# Reshaping a nanobody against a NinX family protein

The target was a NinX family phage protein from Morganellaceae, and the binder was a nanobody (VHH).

Target sequence: MNKYRDKSDYEINKLIARLNDGIHIDDEITDIDCYIQSQSSPSSVLSCNGHISYLIYDFCNNPSDAMPIVIENGISLIFDTGCKAWVAGIAYWVDGCEWQISYEVERMNQYRAAMELFLMMKDAENEK

Starting nanobody: QVQLVESGGGLVQAGGTLKLSCAASGSTDGIVHMAWYRQAPGKQRELVASILSNGRAFYADSVKGRFTISKDNAENTLYLRMNSLKPEDTAVYYCKAHQIKYYKESVYWGQGTQVTVSS

Predicted structure:
């Protein structure tokens, strides 16, 4: 069950950021912080670093944020030309035959698809 | 966890027929394909046949036309029907299953069953 499908990119990005111990999200934003946020895309997440600087994250739309997660967790991305959509899943070899991929998340945005799968994978780890 | 138990091995004369079974038990949901391997003394384990969940099958060249792989999804049992057996088919036959569960691939092996084909 994909409980992440209807969440905004911002909600997804925030959930991912909270799983990273090196990312500190400050929910209390000053006037200068509101200005910085207003100059970022609406999906961006701001991380406060000692209250004097900010890092901007957008896992759903920025490859440099998304791809380390994709690589670390072995997430496979393919474009299905029949459905004209990206698929995020787990690749496996069928002995003597061919590579297959589990169709876990289908979306037009490959990074958003990968981030949904990542969150589902983390949920499964916690259920064990 | 998945447990695989092979049966049906034995001694048979060349030209004979055997049917191997591999019963899968435990947490068997998410098995995406299964296979038979064999290992003769002093040789490496080799793929004999594999089958996808949709029934599509692959066979090693050495067994094509003589062996048939099948699966009973209701019983969670993999089969290998071996016809026209040759002494070269003598080996321990192993069942293998691949499972995708909790977004992870796991591989399981059975203990093996001995097939001996006498001339």
């Amino acid at each position: 069950m994909n409980k992440y499908r209807d969440k905004s990119d911002y909600e997804i990005n925030k959930l991912i950021a909270r799983l990273n111990d090196g990312i500190h999200i400050d929910d209390e934003i000053t006037d200068i912080d509101c200005y910085i946020q207003s100059q970022s895309s609406p999906s961006s997440v701001l991380s406060c670093n000692g209250h004097i600087s900010y890092l901007i994250y957008d896992f759903c739309n920025n490859p440099s944020d998304a791809m380390p997660i994709v690589i670390e967790n072995g997430i496979s991305l393919i474009f299905d030309t029949g459905c004209k959509a990206w698929v995020a899943g787990i690749a496996y070899w069928v002995d003597g035959c061919e590579w297959q991929i589990s169709y876990e998340v289908e979306r037009m945005n490959q990074y958003r698809a990968a981030m949904e799968l990542f969150l589902m994978m983390k949920d499964a780890e916690n259920e064990k | 966890q998945v447990q695989l138990v092979e049966s049906g091995g034995g001694l048979v004369q060349a030209g004979g027929t055997l049917k191997l079974s591999c019963a899968a038990s435990g947490s068997t949901d998410g098995i995406v394909h299964m296979a038979w391997y064999r290992q003769a003394p002093g040789k490496q384990r080799e793929l004999v046949a594999s089958i996808l969940s949709n029934g599509r099958a692959f066979y090693a060249d050495s067994v094509k036309g003589r062996f048939t792989i099948s699966k009973d999804n209701a019983e969670n049992t993999l089969y290998l029907r071996m016809n026209s057996l040759k002494p070269e088919d003598t080996a321990v036959y192993y069942c293998k299953a691949h499972q995708i569960k909790y977004y992870k691939e796991s591989v399981y092996w059975g203990q093996g069953t001995q097939v001996t084909v006498s001339s």

Residues are numbered sequentially along each chain, without an antibody numbering scheme. All structures and binding outcomes were computed rather than measured, and may be mistaken.

The site comprised the target's strands and loops from Ile90 to Glu104, a helical face from Leu117 to Ala124, and nearby Lys128. The nanobody surrounded target Asp95 with framework Tyr37, CDR2 Ser50 and CDR3 Lys96 and His98, while its CDR3 Tyr103 lay between strand and helix.

Each design changed the nanobody and was compared with the reference, the best sequence up to then.

## 1. Leu52→Phe/Phe58→Ser

The predicted outcome of these CDR2 changes was a large loss. Leu52 had rested on target Val94, and Phe58 had grazed target Gly96. The variant could not be placed reliably on the target, so neither change could be singled out. Both were dropped.

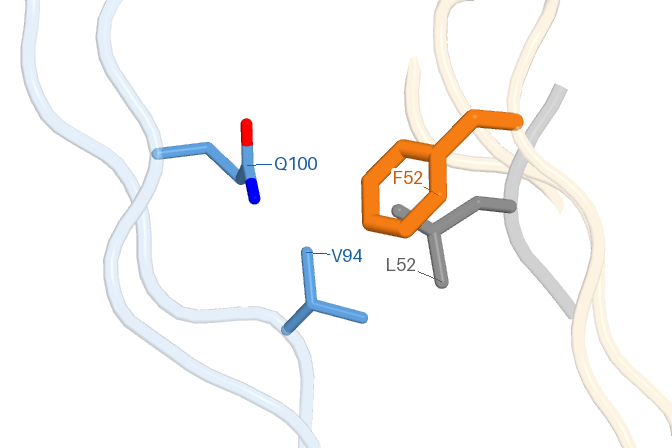
Leu52→Phe near target Val94 and Gln100, with the old side chain gray, the new one orange and target residues blue. The close-ups each come from a single predicted structure, whose polar contacts are dashed; the description keeps to bonds found in a majority of the models.

## 2. His33→Phe

Predicted binding improved after this CDR1 change. Histidine had packed against target Val94, whereas phenylalanine also reached Tyr92, Trp93 and Asp95. The larger, nonpolar ring probably suited this partly hydrophobic strand, even though the nanobody's His98 lost its hydrogen bond to target Asp95. This design became the reference.

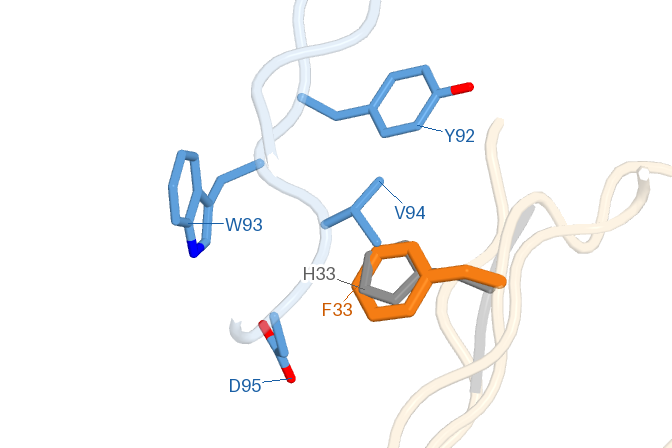
His33→Phe beside target Tyr92, Trp93, Val94 and Asp95.

## 3. Leu52→Ile/Tyr102→Leu

With these changes, binding was expected to decrease. In CDR2, isoleucine kept leucine's contact with target Val94 but no longer reached Gln100. In CDR3, leucine met target Ala124 as tyrosine had. This comparison could not separate their effects, and neither was kept.

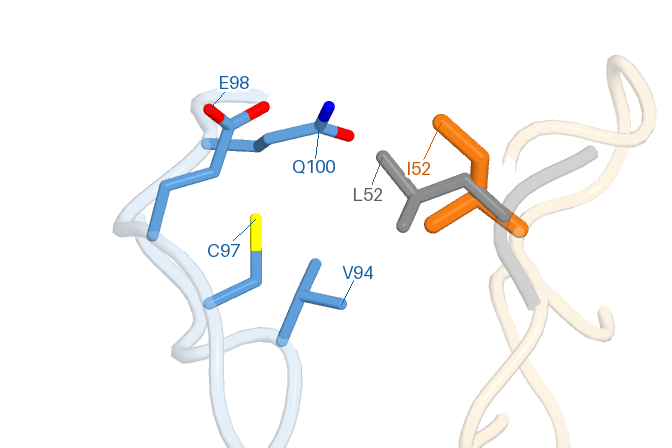
Leu52→Ile near target Val94, Cys97, Glu98 and Gln100.

## 4. Phe58→Glu/Tyr103→Glu

Of the reference and this variant, the reference was by far the better predicted binder. Phe58 had covered target Gly96 and Cys97, while Tyr103 had nestled among target Ile90, Glu104, Leu117, Met120, Met121 and Ala124. No dependable pose emerged for the variant. Putting negative charges on mostly nonpolar surfaces, one beside target Glu104, was plausibly costly. Both changes were discarded.

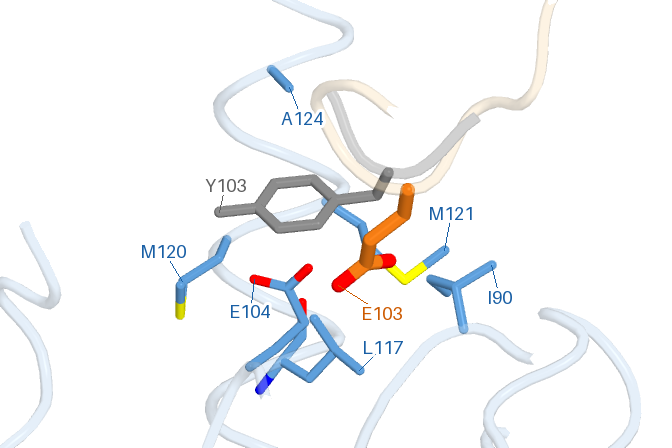
Tyr103→Glu, laid onto the earlier design's pose, among target Ile90, Glu104, Leu117, Met120, Met121 and Ala124.

## 5. Val32→Ile/Arg56→Gly/His98→Tyr

These changes, one in each CDR, brought a large predicted loss. Val32 had packed on target Tyr92, Arg56 had formed a salt bridge with target Glu98, and His98 had only brushed target Asp95. Glycine could not supply that salt bridge, but with the variant's placement uncertain, the cause stayed unresolved. The reference stood.

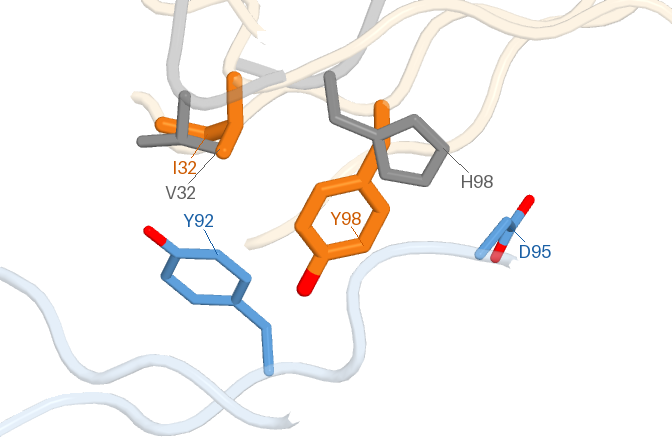
Val32→Ile and His98→Tyr near target Tyr92 and Asp95.

## 6. Glu105→Ile

Modelled binding deteriorated after this CDR3 change. Glutamate had scarcely met target Tyr92, and isoleucine packed against it, but the nanobody's Tyr103 lost touch with target Ile90. The new contact may have come at the cost of a shift in the loop. The change was set aside.

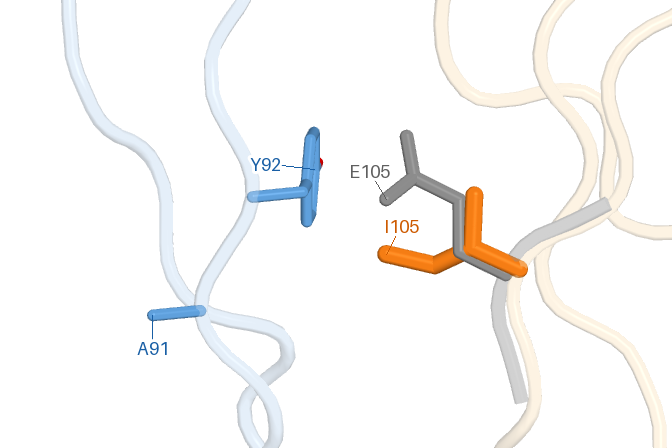
Glu105→Ile beside target Ala91 and Tyr92.

## 7. Phe58→Val

Binding was expected to stay level with the reference. Valine retained the contact with target Cys97 and gave up that with Gly96, suggesting that this CDR2 position did not need an aromatic ring. The reference kept phenylalanine.

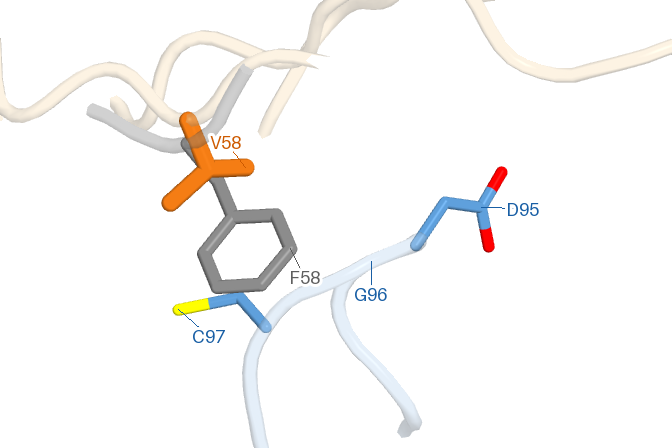
Phe58→Val near target Asp95, Gly96 and Cys97.

## 8. Ile100→Leu/Tyr102→Asp

Here the variant was the better predicted binder. Isoleucine had touched target Tyr92, and leucine, branching farther from the backbone, added Ile90. Aspartate kept tyrosine's contact with target Ala124 and placed a negative charge in the vicinity of target Lys128, though without a salt bridge. Either CDR3 change might have helped, and both entered the new reference.

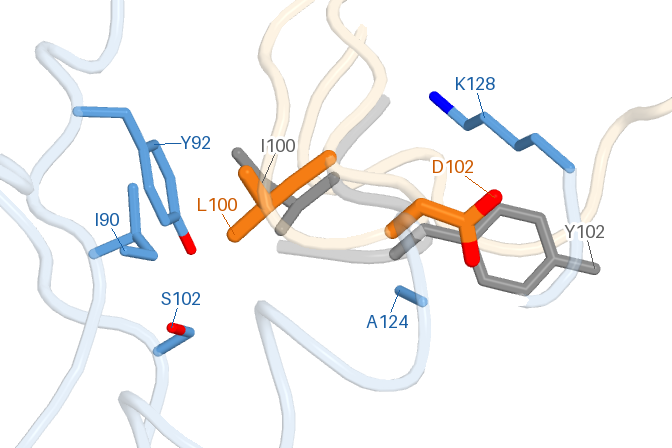
Ile100→Leu and Tyr102→Asp near target Ile90, Tyr92, Ser102, Ala124 and Lys128.

## 9. His98→Lys

The predicted outcome was a wash. In CDR3, histidine had only skimmed target Tyr92 and Trp93, whereas lysine hydrogen-bonded to the Trp93 backbone. The nanobody's Asp102 also reached target Lys128, but its Phe33 lost contact with target Tyr92 and Trp93. Gains and losses may have cancelled, and the reference stayed.

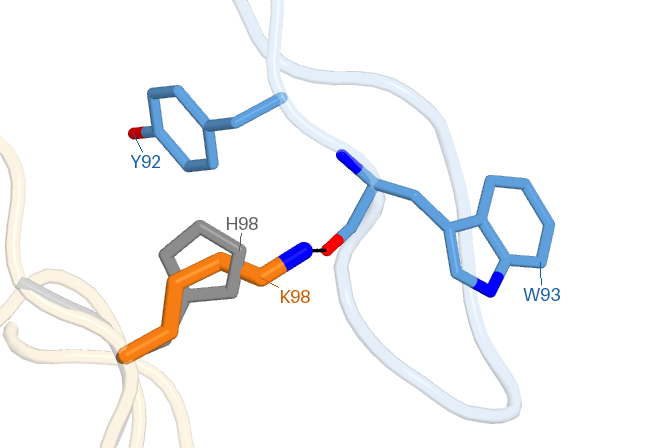
His98→Lys beside target Tyr92 and Trp93.

## 10. Val32→Asn/Phe33→Leu

Predicted binding deteriorated sharply after these CDR1 changes. Asparagine still met target Tyr92, but offered a polar amide where valine had been nonpolar. Leucine held target Val94 and Asp95 while losing Tyr92 and Trp93. Poorer hydrophobic cover of the strand was a plausible cause, although neither change was tested alone. Both were rejected.

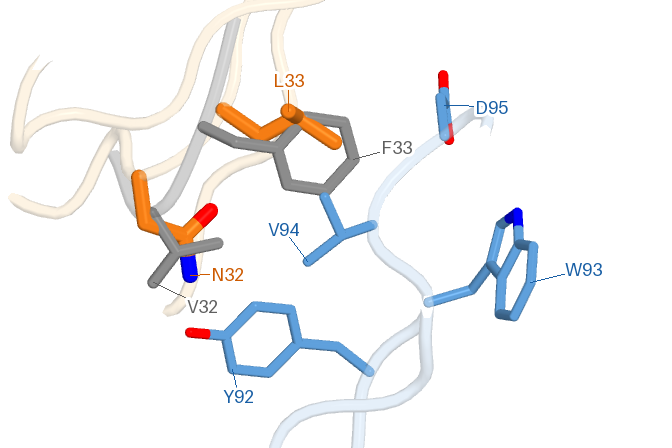
Val32→Asn and Phe33→Leu along target Tyr92, Trp93, Val94 and Asp95.

## 11. Phe58→Ile/Tyr103→Phe

Binding was expected to remain about the same. Isoleucine preserved the contact with target Cys97, and Phe103 met the same target residues as tyrosine, from Ile90 across to the helix. The ring therefore seemed to matter more than its hydroxyl. The reference was unchanged.

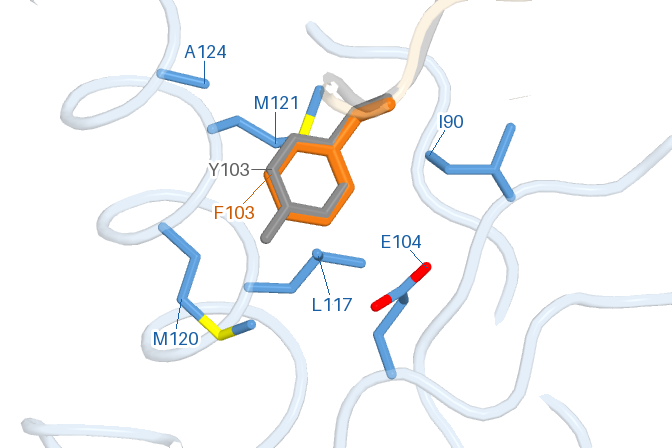
Tyr103→Phe among target Ile90, Glu104, Leu117, Met120, Met121 and Ala124.

## 12. Val32→Leu/Phe33→Val/Ser50→Thr

The reference was much the better predicted binder. Leu32 still touched target Tyr92, and Thr50 kept serine's hydrogen bond to the target Asp95 backbone, but Val33 lost target Trp93 and Asp95. In CDR3, His98 regained its hydrogen bond to target Asp95, while Leu100 and Tyr103 parted from target Tyr92 and Ile90, respectively. Removing the ring at position 33 again accompanied a large loss, though again alongside other changes. None was retained.

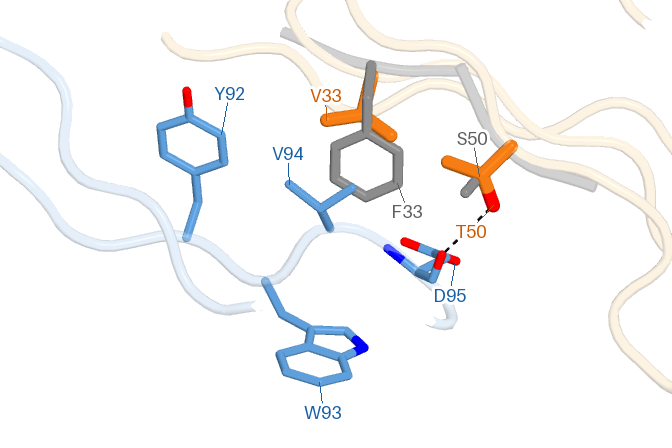
Phe33→Val and Ser50→Thr near target Tyr92, Trp93, Val94 and Asp95.

## 13. Leu52→Ile

Alone, this change gave no clear predicted gain or loss. Isoleucine again kept target Val94 and lost Gln100, so the latter contact appeared dispensable. This hinted that Tyr102→Leu had caused the decline in design 3, although the reference had since changed. Leu52 stayed.

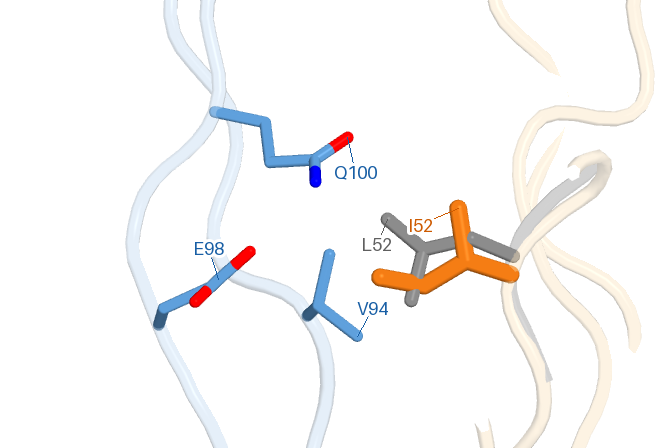
Leu52→Ile near target Val94, Glu98 and Gln100.

## 14. Phe58→Val/His98→Lys/Glu105→Ile

Modelled binding improved after these changes. Val58 touched target Gly96 and Cys97, where phenylalanine had by then met only Cys97. Replacing residues that had made only glancing contacts, Lys98 hydrogen-bonded to the target Trp93 backbone and Ile105 packed on target Tyr92. As in design 9, the nanobody's Asp102 gained target Lys128, while its Phe33 lost target Tyr92 and Trp93.

Individually, these changes had been neutral or unfavorable in the predictions. Ile105 may have covered the Tyr92 surface that Phe33 vacated, and this time Tyr103 kept target Ile90. All three were carried into the new reference.

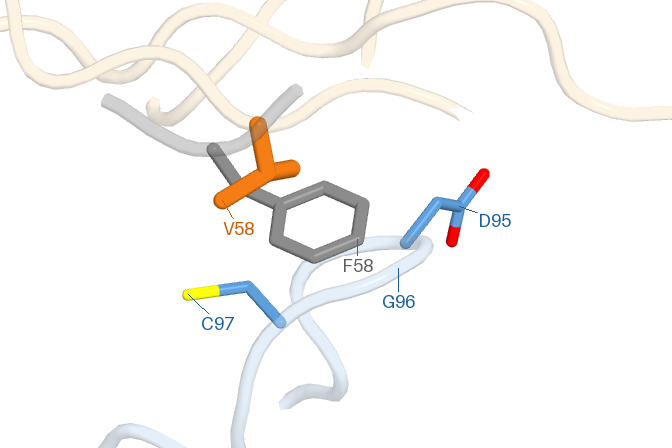
Phe58→Val near target Asp95, Gly96 and Cys97.

## 15. Ile105→Phe

With this change, binding was expected to decrease. Phenylalanine reached target Ile90 as well as Tyr92, but the nanobody's Tyr103 lost Ile90, and its Lys98 lost the hydrogen bond to target Trp93. The bulkier ring may have displaced its CDR3 neighbors. Isoleucine was kept.

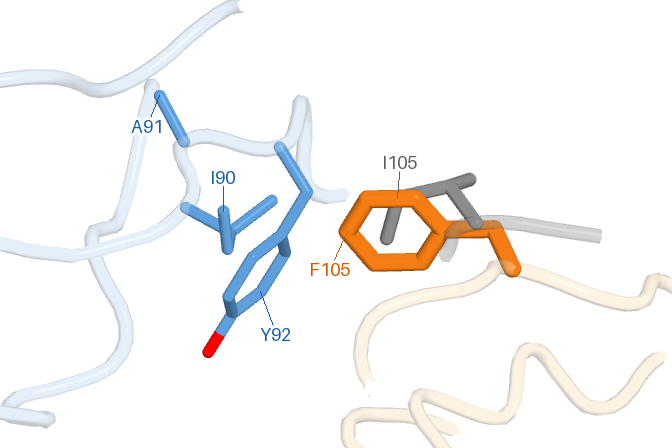
Ile105→Phe beside target Ile90, Ala91 and Tyr92.

## The final design and what the target favors

Design 14 was the best overall, with a confidently modelled interface and far better predicted binding than the start. It carried His33→Phe/Phe58→Val/His98→Lys/Ile100→Leu/Tyr102→Asp/Glu105→Ile.

Final nanobody: QVQLVESGGGLVQAGGTLKLSCAASGSTDGIVFMAWYRQAPGKQRELVASILSNGRAVYADSVKGRFTISKDNAENTLYLRMNSLKPEDTAVYYCKAKQLKDYKISVYWGQGTQVTVSS

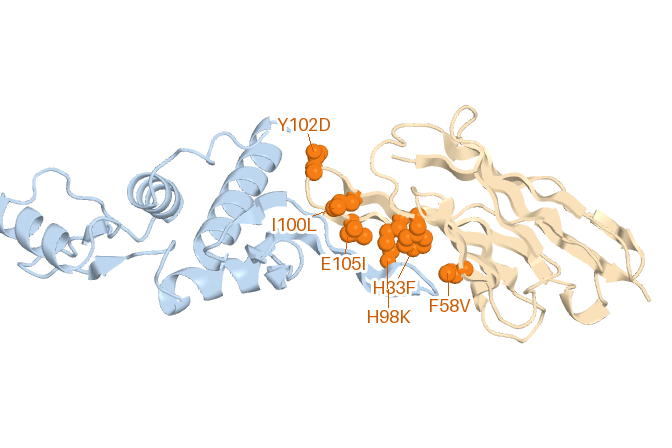
The final complex, with the target pale blue, the nanobody pale orange and side chains that differ from the start as orange spheres.

The predictions favored nonpolar cover for the target's strands: nanobody Phe33 and Leu52 on Val94, Val32 and Ile105 on Tyr92, and Leu100 on Ile90. They also favored an aromatic ring at nanobody position 103, between target Ile90 and the helix, where tyrosine and phenylalanine both served. Position 58, over target Cys97, accepted phenylalanine, valine or isoleucine.

The target's charged residues had complementary partners in the final model. Asp95 was held by nanobody Tyr37, Ser50 and Lys96, while Glu98 formed a salt bridge with nanobody Arg56, and Lys128 with nanobody Asp102. Nanobody Lys98 added a hydrogen bond to the target Trp93 backbone. None of these polar contacts was shown to help on its own.

The predictions argued against phenylalanine at nanobody position 105 and against changes that pulled Tyr103 away from target Ile90. With less certainty, because the changes came in groups, they also disfavored shrinking Phe33, removing Arg56, and placing polar or acidic side chains at positions 32, 58 or 103.